Engineer: The target is a bacterial DUF86 domain-containing protein, possibly just one domain of it: MELLQKLKLLEENISILENIKEHVKLEDITANKRYEWELRYGLFESIQIIIDVSCKVTSYYNLGNPKNYRECIELLGKFNYINASHIKKYISMIGLRNLLIHEYATIDSEKLYDFLNSIDDFKNFIEEIRSNI

The starting antibody Fv, numbered sequentially along each chain, is: VH: QVQLQQSGPELVRPGVSVKISCKGSGHTFDFVITHWVRQSHVKSLEWIGVIAPYLDYINYNQRFKGKATMTVDKSSSTAYLELARLTSEDSAIYYCSRHLAYDDEKTAYWGQGTTLTVSS VL: DIMLTQSPLSLPVSLGDQASISCRSSQGLLDIGGYYLLEWYLQKPGQSPKLLIYKVSNRASGVPDRFSGSGSGTDFILKISRVEAEDLGVYYCFQIFDKPSTFGGGTKLEIK

This is the structural model for those sequences.
Amino acid sequence: MELLQKLKLLEENISILENIKEHVKLEDITANKRYEWELRYGLFESIQIIIDVSCKVTSYYNLGNPKNYRECIELLGKFNYINASHIKKYISMIGLRNLLIHEYATIDSEKLYDFLNSIDDFKNFIEEIRSNI
Amino acid sequence: QVQLQQSGPELVRPGVSVKISCKGSGHTFDFVITHWVRQSHVKSLEWIGVIAPYLDYINYNQRFKGKATMTVDKSSSTAYLELARLTSEDSAIYYCSRHLAYDDEKTAYWGQGTTLTVSS
Amino acid sequence: DIMLTQSPLSLPVSLGDQASISCRSSQGLLDIGGYYLLEWYLQKPGQSPKLLIYKVSNRASGVPDRFSGSGSGTDFILKISRVEAEDLGVYYCFQIFDKPSTFGGGTKLEIK
Repeated sequence: MELLQKLKLLEENISILENIKEHVKLEDITANKRYEWELRYGLFESIQIIIDVSCKVTSYYNLGNPKNYRECIELLGKFNYINASHIKKYISMIGLRNLLIHEYATIDSEKLYDFLNSIDDFKNFIEEIRSNI
Repeated sequence: QVQLQQSGPELVRPGVSVKISCKGSGHTFDFVITHWVRQSHVKSLEWIGVIAPYLDYINYNQRFKGKATMTVDKSSSTAYLELARLTSEDSAIYYCSRHLAYDDEKTAYWGQGTTLTVSS
Repeated sequence: DIMLTQSPLSLPVSLGDQASISCRSSQGLLDIGGYYLLEWYLQKPGQSPKLLIYKVSNRASGVPDRFSGSGSGTDFILKISRVEAEDLGVYYCFQIFDKPSTFGGGTKLEIK
């Protein structure tokens, strides 16, 4: 139940991010701080859900004793809950999440906008988890 | 143990370039964030920029654009700072600092510093 | 650029005293997530800076609990409850809220 609720929240966030990608241009992000905030928060929350789901699946199926978020994702790949070829991409999302909340000023608007290309990776994660739980 | 080793002190004439290295050990390099900072007697600490190779991302303090170029060599776990068209105002101690991108807590590791002296 | 103004510039203390160091920002540092994006560093003589506090009040790993940070809006304080000899050096605040990230001018903690 809680796991399925988190996946639903991720789908809702993806819909918001798709709307931003379709209707908001890079120029709008640089000109309007509220668009930048929406994009930052949408990306952060989506990645946080991916992390939470990864570690919950690891715990629920007793896949190991991960020491950090990276190991949760690695265990999912090891036991085929996600596509092993996507492991590095999902791990890089942890780095983005940390950049968004610990290194706020280091990401410019252009790079932030480019992370909308991660929407397909978020969708792949949902499909992979649902297919194997 | 994470350790950062910087290249040794440099004494150079104005107008040349130098390249400072920052080699890491005790961590995997794939998911690190490297900052460069300089410290002079006059201006104290100044942030130069950040490089996050796992995101194909580099951001420079505008004041250092055209002066500083940051690169990495993943195979040797080494970050580089190149400084061009040096003047006496570039004389400072240059530090690298690293953060492991996947840590849950913020931990900053620092190199020992590289003293750059630009004199005629 | 965001200016961080520290006070005092020099803080003479006796060992065992409480010390307070102020950092004032030219603008607010609160992000959309509800965190103040301000850090504190200590640089001991001849050493590189060391992270003490991040997000105003979170102690970095290995930092003794006699160090505490507080503040909101534009005004931030680092406190040392009982100064020890190893605490001597220059303290810097650092903001990561807006580009470029900037340091305060420093506060030298020294023995009377």

How does it sit?

Analyst: Every structure and outcome here is a model's prediction, not a laboratory measurement. The heavy chain covers the target's Arg70 and a largely helical stretch from Ile91 to Phe115, with heavy-chain His35 and Lys106 engaging target Glu103. The light chain meets target Trp37, His102, Tyr104 and Ala105.

Engineer: What does a trial of light-chain p.Gly33Phe + p.Lys99Ser do?

Analyst: It ranks better than the start and becomes the running best. Gly33, in CDR-L1, has no steady contact, whereas phenylalanine packs against target Tyr41, Phe44 and Tyr104. Ser99 gives up most of lysine's contact with target Ala105 and Asp108. Burying a ring among aromatic residues is the likelier benefit, though neither replacement is tested alone.

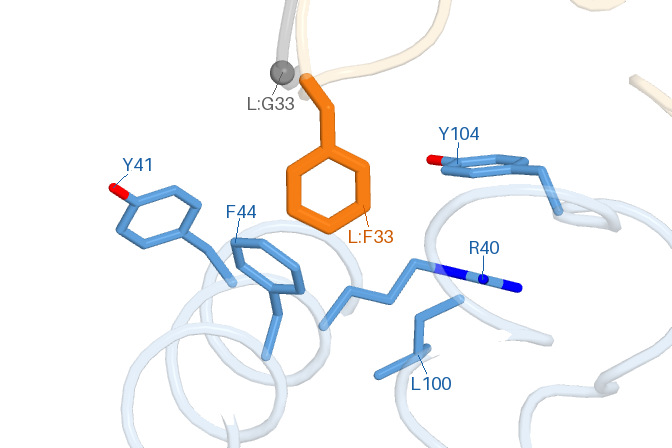
Light-chain p.Gly33Phe near target Tyr41, Phe44 and Tyr104, with the old side chain gray, the new one orange and target residues blue. Only one of the repeated predictions is pictured each time, with dashes for its possible hydrogen bonds; some don't hold up in repeat predictions, and the text doesn't count them.

Engineer: On that design, light-chain p.Ile96Leu + p.Asp98Gln?

Analyst: Predicted affinity rises, and both carry forward. In CDR-L3, Leu96 leaves target Thr106, keeps Glu103, and hydrogen-bonds backbone to backbone with Tyr104 as well as Ala105. Residue 98 only grazes target Ala105 either way. Better loop fit or less negative charge could be responsible.

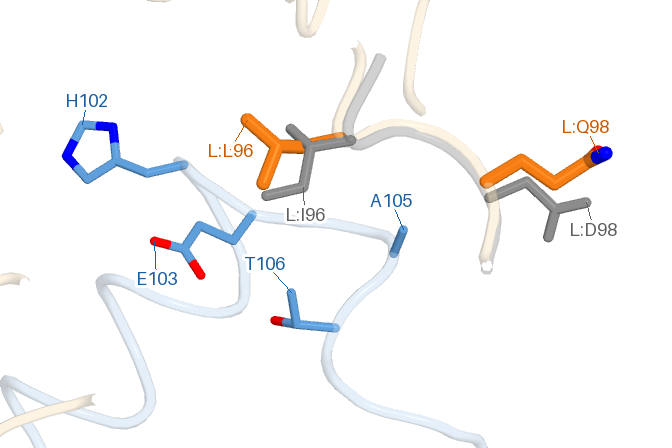
Light-chain p.Ile96Leu + p.Asp98Gln near target Glu103, Ala105 and Thr106.

Engineer: Heavy-chain p.Asp103Asn + light-chain p.Tyr35Asp?

Analyst: The ranking holds level, so the running best stays. Asn103, in CDR-H3, trades packing on target Tyr69 for a hydrogen bond to its backbone. Asp35 loses tyrosine's contact with target Ile101, whose backbone now bonds to light-chain Lys55. These changes may offset each other.

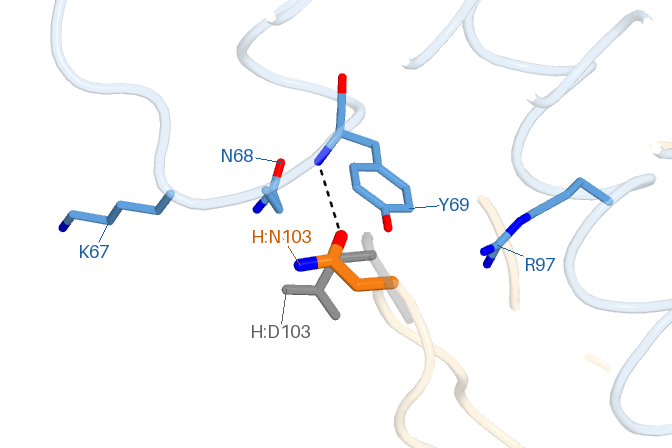
Heavy-chain p.Asp103Asn near target Asn68 and Tyr69.

Engineer: Heavy-chain p.Asp104Gly + p.Lys106Gln?

Analyst: This is predicted to destabilize the complex greatly and is dropped. Asp104 bonds to target Tyr69 and His102 and forms a salt bridge with Arg97; glycine holds none of them. Gln106 reaches target His102 but loses lysine's salt bridge to Glu103. CDR-H3 probably suffers from losing both charge pairs, and glycine may also loosen it.

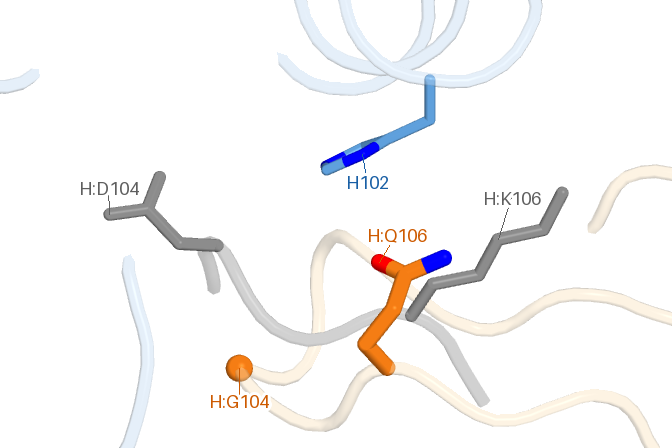
Heavy-chain p.Asp104Gly + p.Lys106Gln near target His102, with the old binder laid onto the new pose.

Engineer: Heavy-chain p.Tyr102Phe + light-chain p.Leu96Val?

Analyst: Predicted affinity is about unchanged, and neither is kept. Phe102 retains the packing on target Asn68 and Arg70 and adds Ile91, suggesting that the hydroxyl is dispensable. The shorter Val96 loses target Glu103 and the backbone bond to Tyr104, so that bond looks optional too.

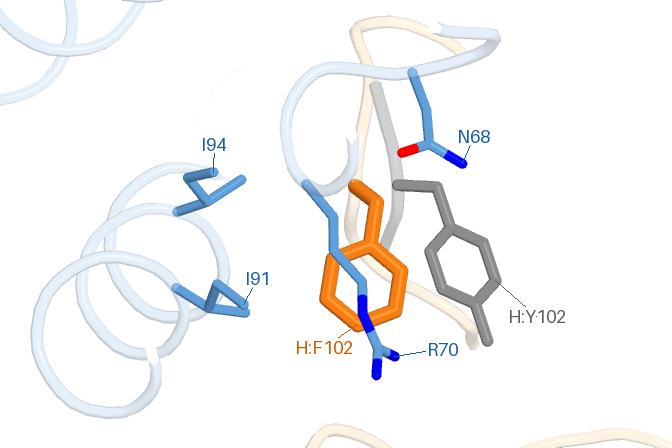
Heavy-chain p.Tyr102Phe near target Asn68, Arg70 and Ile91.

Engineer: Heavy-chain p.Tyr54Leu + light-chain p.Phe97Met?

Analyst: It ranks alongside the running best without displacing it. In CDR-H2, Tyr54 only brushes target Ser92, while leucine packs against Lys88, Ile91 and Ser92. Met97 sits closer against target Tyr104. Heavy-chain Lys74, however, approaches target Lys88, and their repulsion may cancel any gain.

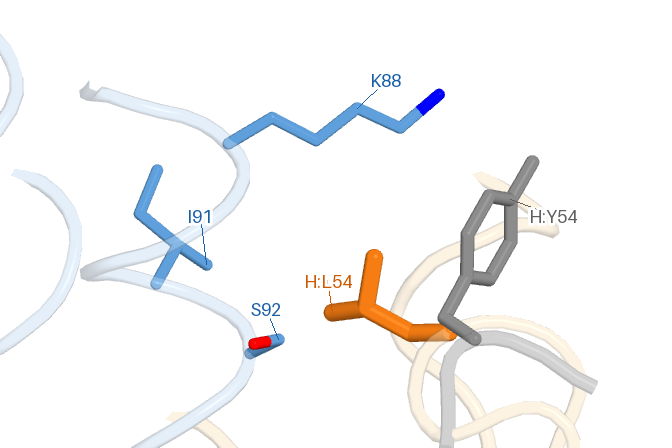
Heavy-chain p.Tyr54Leu near target Lys88, Ile91 and Ser92.

Engineer: Heavy-chain p.Ile33Trp + light-chain p.Asp31Ser?

Analyst: The pair is computed to be neutral and is left behind. Trp33, in CDR-H1, keeps target Leu99 and adds a hydrogen bond to Glu103, while Ser31 meets target Tyr104 as aspartate does. Heavy-chain Asp104 loses target Tyr69, perhaps balancing the new bond.

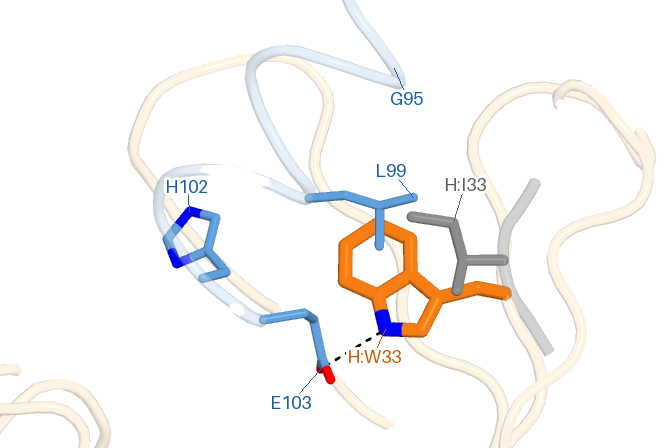
Heavy-chain p.Ile33Trp near target Leu99 and Glu103.

Engineer: Heavy-chain p.Asp103Leu + light-chain p.Leu96Asn?

Analyst: The ranking barely moves, so the running best stands. Leu103 exchanges target Asn68 and Tyr69 for a backbone bond to Asn98. Asn96 reproduces leucine's contacts, suggesting that this position need not be hydrophobic. Heavy-chain Asp104 loses its bonds to target Tyr69 and Arg97, so those alone may not explain the earlier steep fall.

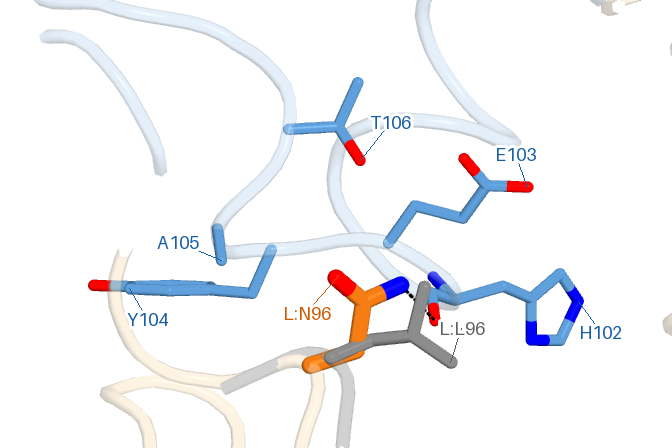
Light-chain p.Leu96Asn near target Glu103, Tyr104 and Ala105.

Engineer: Light-chain p.Tyr35Phe + p.Leu96Tyr?

Analyst: Predicted affinity falls, and both are dropped. Phe35 loses target Ile101. Tyr96 packs against target His102 instead of Glu103 and loses the backbone bond to Tyr104. Similar losses are tolerated in earlier trials, so I suspect the ring is too bulky at 96, though the pairing leaves that open.

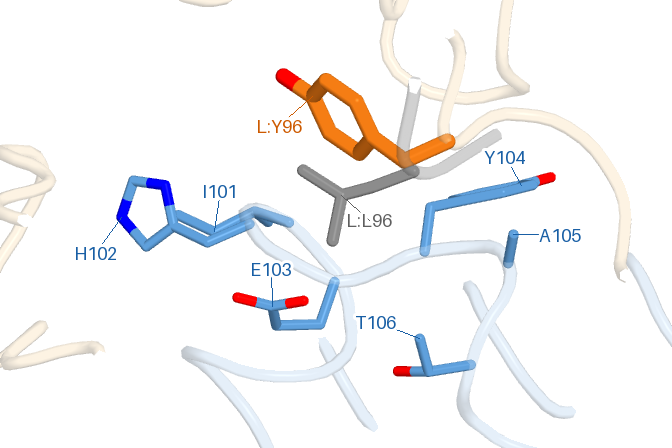
Light-chain p.Leu96Tyr near target His102, Glu103 and Tyr104.

Engineer: Heavy-chain p.Phe31Ile + light-chain p.Asp31Met?

Analyst: They tie with the running best, which stays. Heavy-chain Ile31 keeps target Ile91 but swaps Arg70 and Ser92 for Ile94 and Gly95. Light-chain Met31 loses target Tyr104, and its neighbors shed contacts too. The contacts don't explain why this costs nothing.

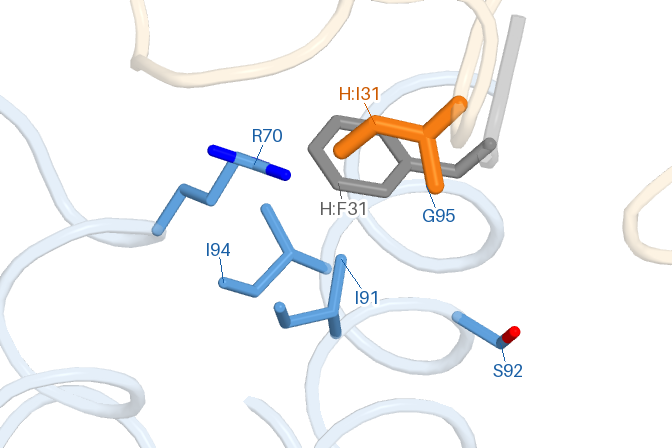
Heavy-chain p.Phe31Ile near target Ile91, Ile94 and Gly95.

Engineer: Heavy-chain p.Ile33Val + light-chain p.Phe97Leu?

Analyst: This is computed to be favorable and becomes the running best. Val33 still packs against target Leu99, and Leu97 rests on target Tyr104, which phenylalanine only skims. Smaller hydrophobic side chains may seat more easily. Yet methionine at 97 makes that contact in a neutral trial, so the contact alone doesn't explain the gain.

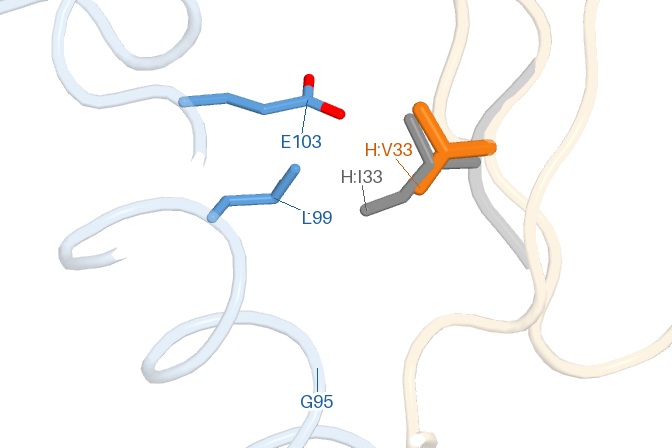
Heavy-chain p.Ile33Val near target Gly95, Leu99 and Glu103.

Engineer: From there, heavy-chain p.Tyr54Phe + p.Tyr102Asp?

Analyst: Predicted affinity stays about level, so neither is adopted. In this running best, Tyr54 hydrogen-bonds to the backbone of target Gly95; phenylalanine keeps the packing but loses that bond. Asp102 stays against target Arg70 and adds a salt bridge, possibly compensating.

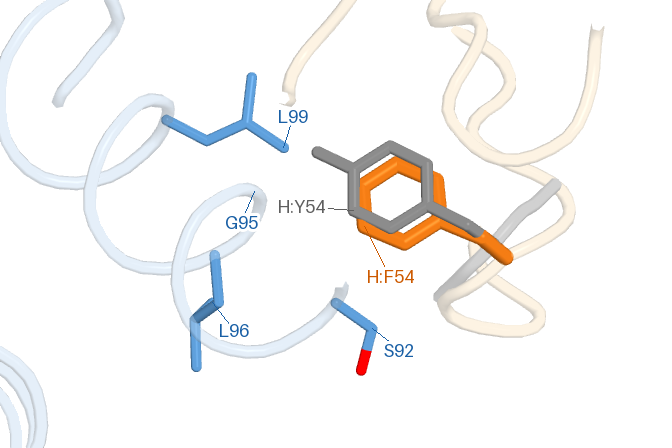
Heavy-chain p.Tyr54Phe near target Ser92 and Gly95.

Engineer: Heavy-chain p.Phe31Ile + p.Tyr57Gly?

Analyst: The design ranks worse and is set aside. Tyr57, in CDR-H2, lies across target Thr106, Ile107, Asp108 and Lys111, hydrogen-bonding to Thr106 and Asp108; glycine loses all of this. Ile31 also loses hold of the target. Since isoleucine is tolerated there earlier, the missing tyrosine is the likelier cause.

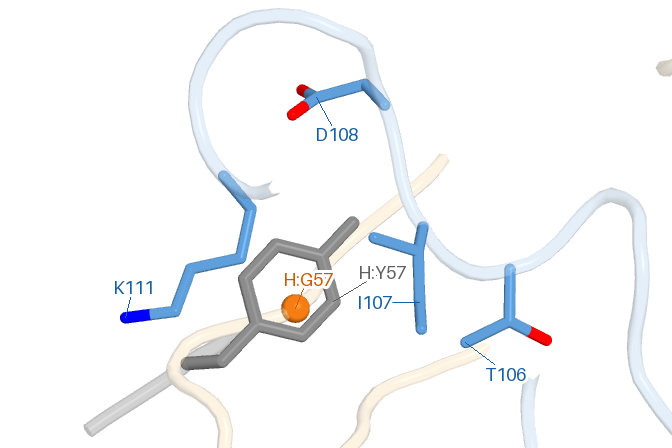
Heavy-chain p.Tyr57Gly near target Thr106, Ile107, Asp108 and Lys111.

Engineer: Heavy-chain p.Phe31Tyr + p.His99Tyr?

Analyst: They are computed to make little difference and are not retained. Tyr31 keeps phenylalanine's target contacts except Lys88. In CDR-H3, Tyr99 gives up histidine's hydrogen bond to target Glu103, perhaps affordably because other residues also engage that glutamate.

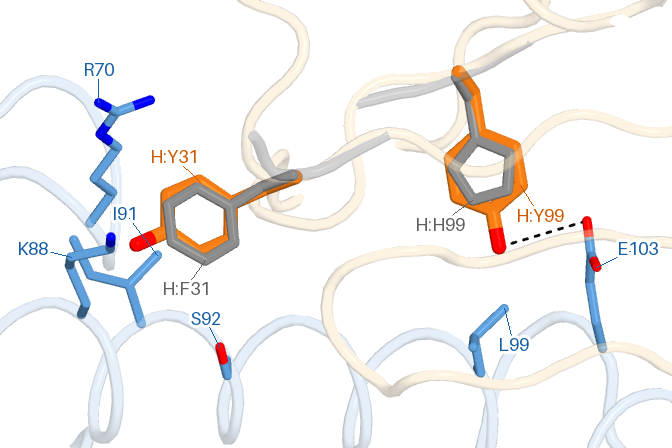
Heavy-chain p.Phe31Tyr + p.His99Tyr near target Arg70, Ile91, Ser92 and Glu103.

Engineer: Heavy-chain p.Leu55Val + light-chain p.Leu37Tyr?

Analyst: Predicted affinity falls sharply, so the running best remains. Val55 keeps target Phe115 and Lys111 but contacts Leu99 instead of Leu96. Tyr37 keeps target His102 and Tyr104 and adds packing and a hydrogen bond at Ile101. Meanwhile heavy-chain Val33, Tyr54 and Asn59 lose contacts. The shorter valine or bulkier tyrosine may shift the fit, but the blame can't be divided.

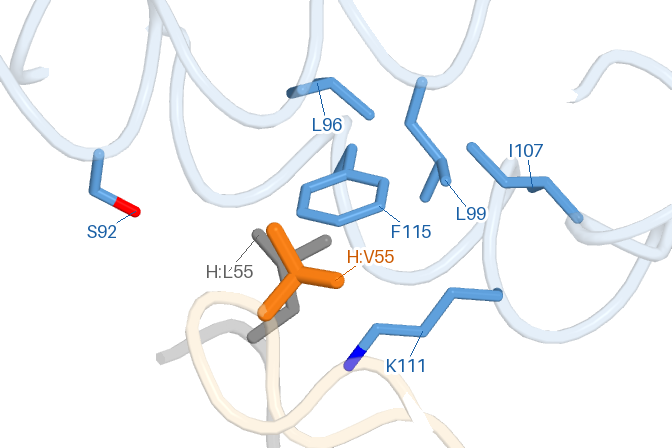
Heavy-chain p.Leu55Val near target Leu96, Leu99 and Phe115.

Engineer: Heavy-chain p.Val50Phe + p.Tyr57Asn?

Analyst: That is computed to be unfavorable and is discarded. Phe50 extends from target Thr106 to Leu99 and Glu103, but Asn57 preserves only the bond to Thr106's backbone. Both trials removing Tyr57 rank worse, suggesting that its broad ring matters, although Phe50 could also crowd the site.

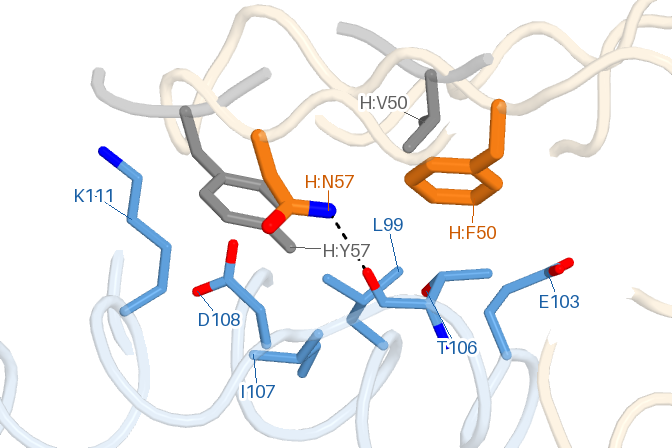
Heavy-chain p.Val50Phe + p.Tyr57Asn near target Leu99, Glu103, Thr106 and Asp108.

Engineer: Heavy-chain p.Phe31Tyr + p.His99Trp?

Analyst: It ranks about the same and is not kept. Trp99 preserves the hydrogen bond to target Glu103 and adds packing on Asn98, Leu99 and His102. Tyr31 loses target Arg70 and Lys88. There seems to be room for a larger ring at 99, without a net reward here.

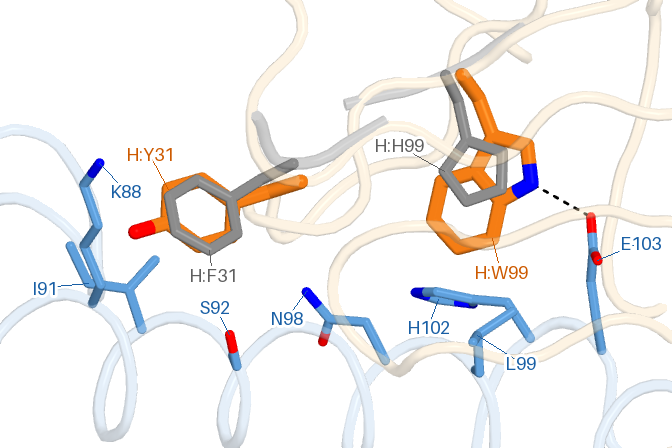
Heavy-chain p.Phe31Tyr + p.His99Trp near target Ile91, Ser92, Leu99 and Glu103.

Engineer: Which design is best overall?

Analyst: The one carrying heavy-chain p.Ile33Val and light-chain p.Gly33Phe + p.Ile96Leu + p.Phe97Leu + p.Asp98Gln + p.Lys99Ser. It ranks far better than the start, with a confidently predicted interface: VH: QVQLQQSGPELVRPGVSVKISCKGSGHTFDFVVTHWVRQSHVKSLEWIGVIAPYLDYINYNQRFKGKATMTVDKSSSTAYLELARLTSEDSAIYYCSRHLAYDDEKTAYWGQGTTLTVSS VL: DIMLTQSPLSLPVSLGDQASISCRSSQGLLDIFGYYLLEWYLQKPGQSPKLLIYKVSNRASGVPDRFSGSGSGTDFILKISRVEAEDLGVYYCFQLLQSPSTFGGGTKLEIK

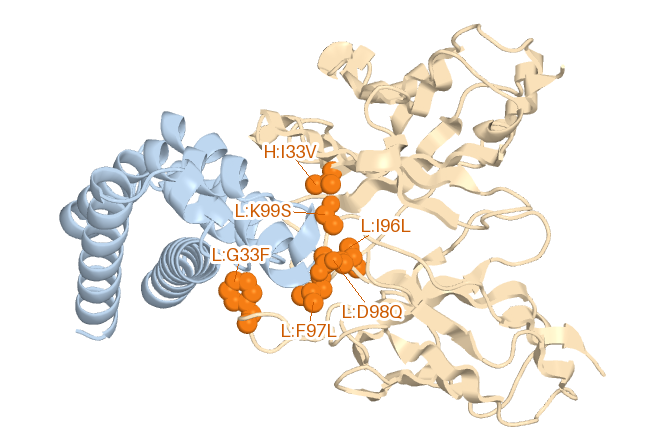
The final complex, with the target pale blue, the binder pale orange and side chains that differ from the start as orange spheres.

Engineer: What does this target want from a binder?

Analyst: With the caution that every replacement comes paired, the predictions favor an aromatic ring at light-chain 33, against target Tyr41, Phe44 and Tyr104, and heavy-chain Tyr57 across the target's Thr106 to Asp108 loop. They favor leucines at heavy-chain 55, beside target Leu96 and Phe115, and at light-chain 37 and 97, against target Tyr104. Modest side chains suit light-chain 96, and valine suffices at heavy-chain 33. Heavy-chain Asp104 and Lys106 are worth keeping, the lysine paired with target Glu103, while heavy-chain 31, 54, 99, 102 and 103 look more permissive.

They argue against removing both those charges, shrinking heavy-chain Tyr57 or Leu55, and placing tyrosine at light-chain 37 or 96. Extra contacts alone don't reliably raise predicted affinity.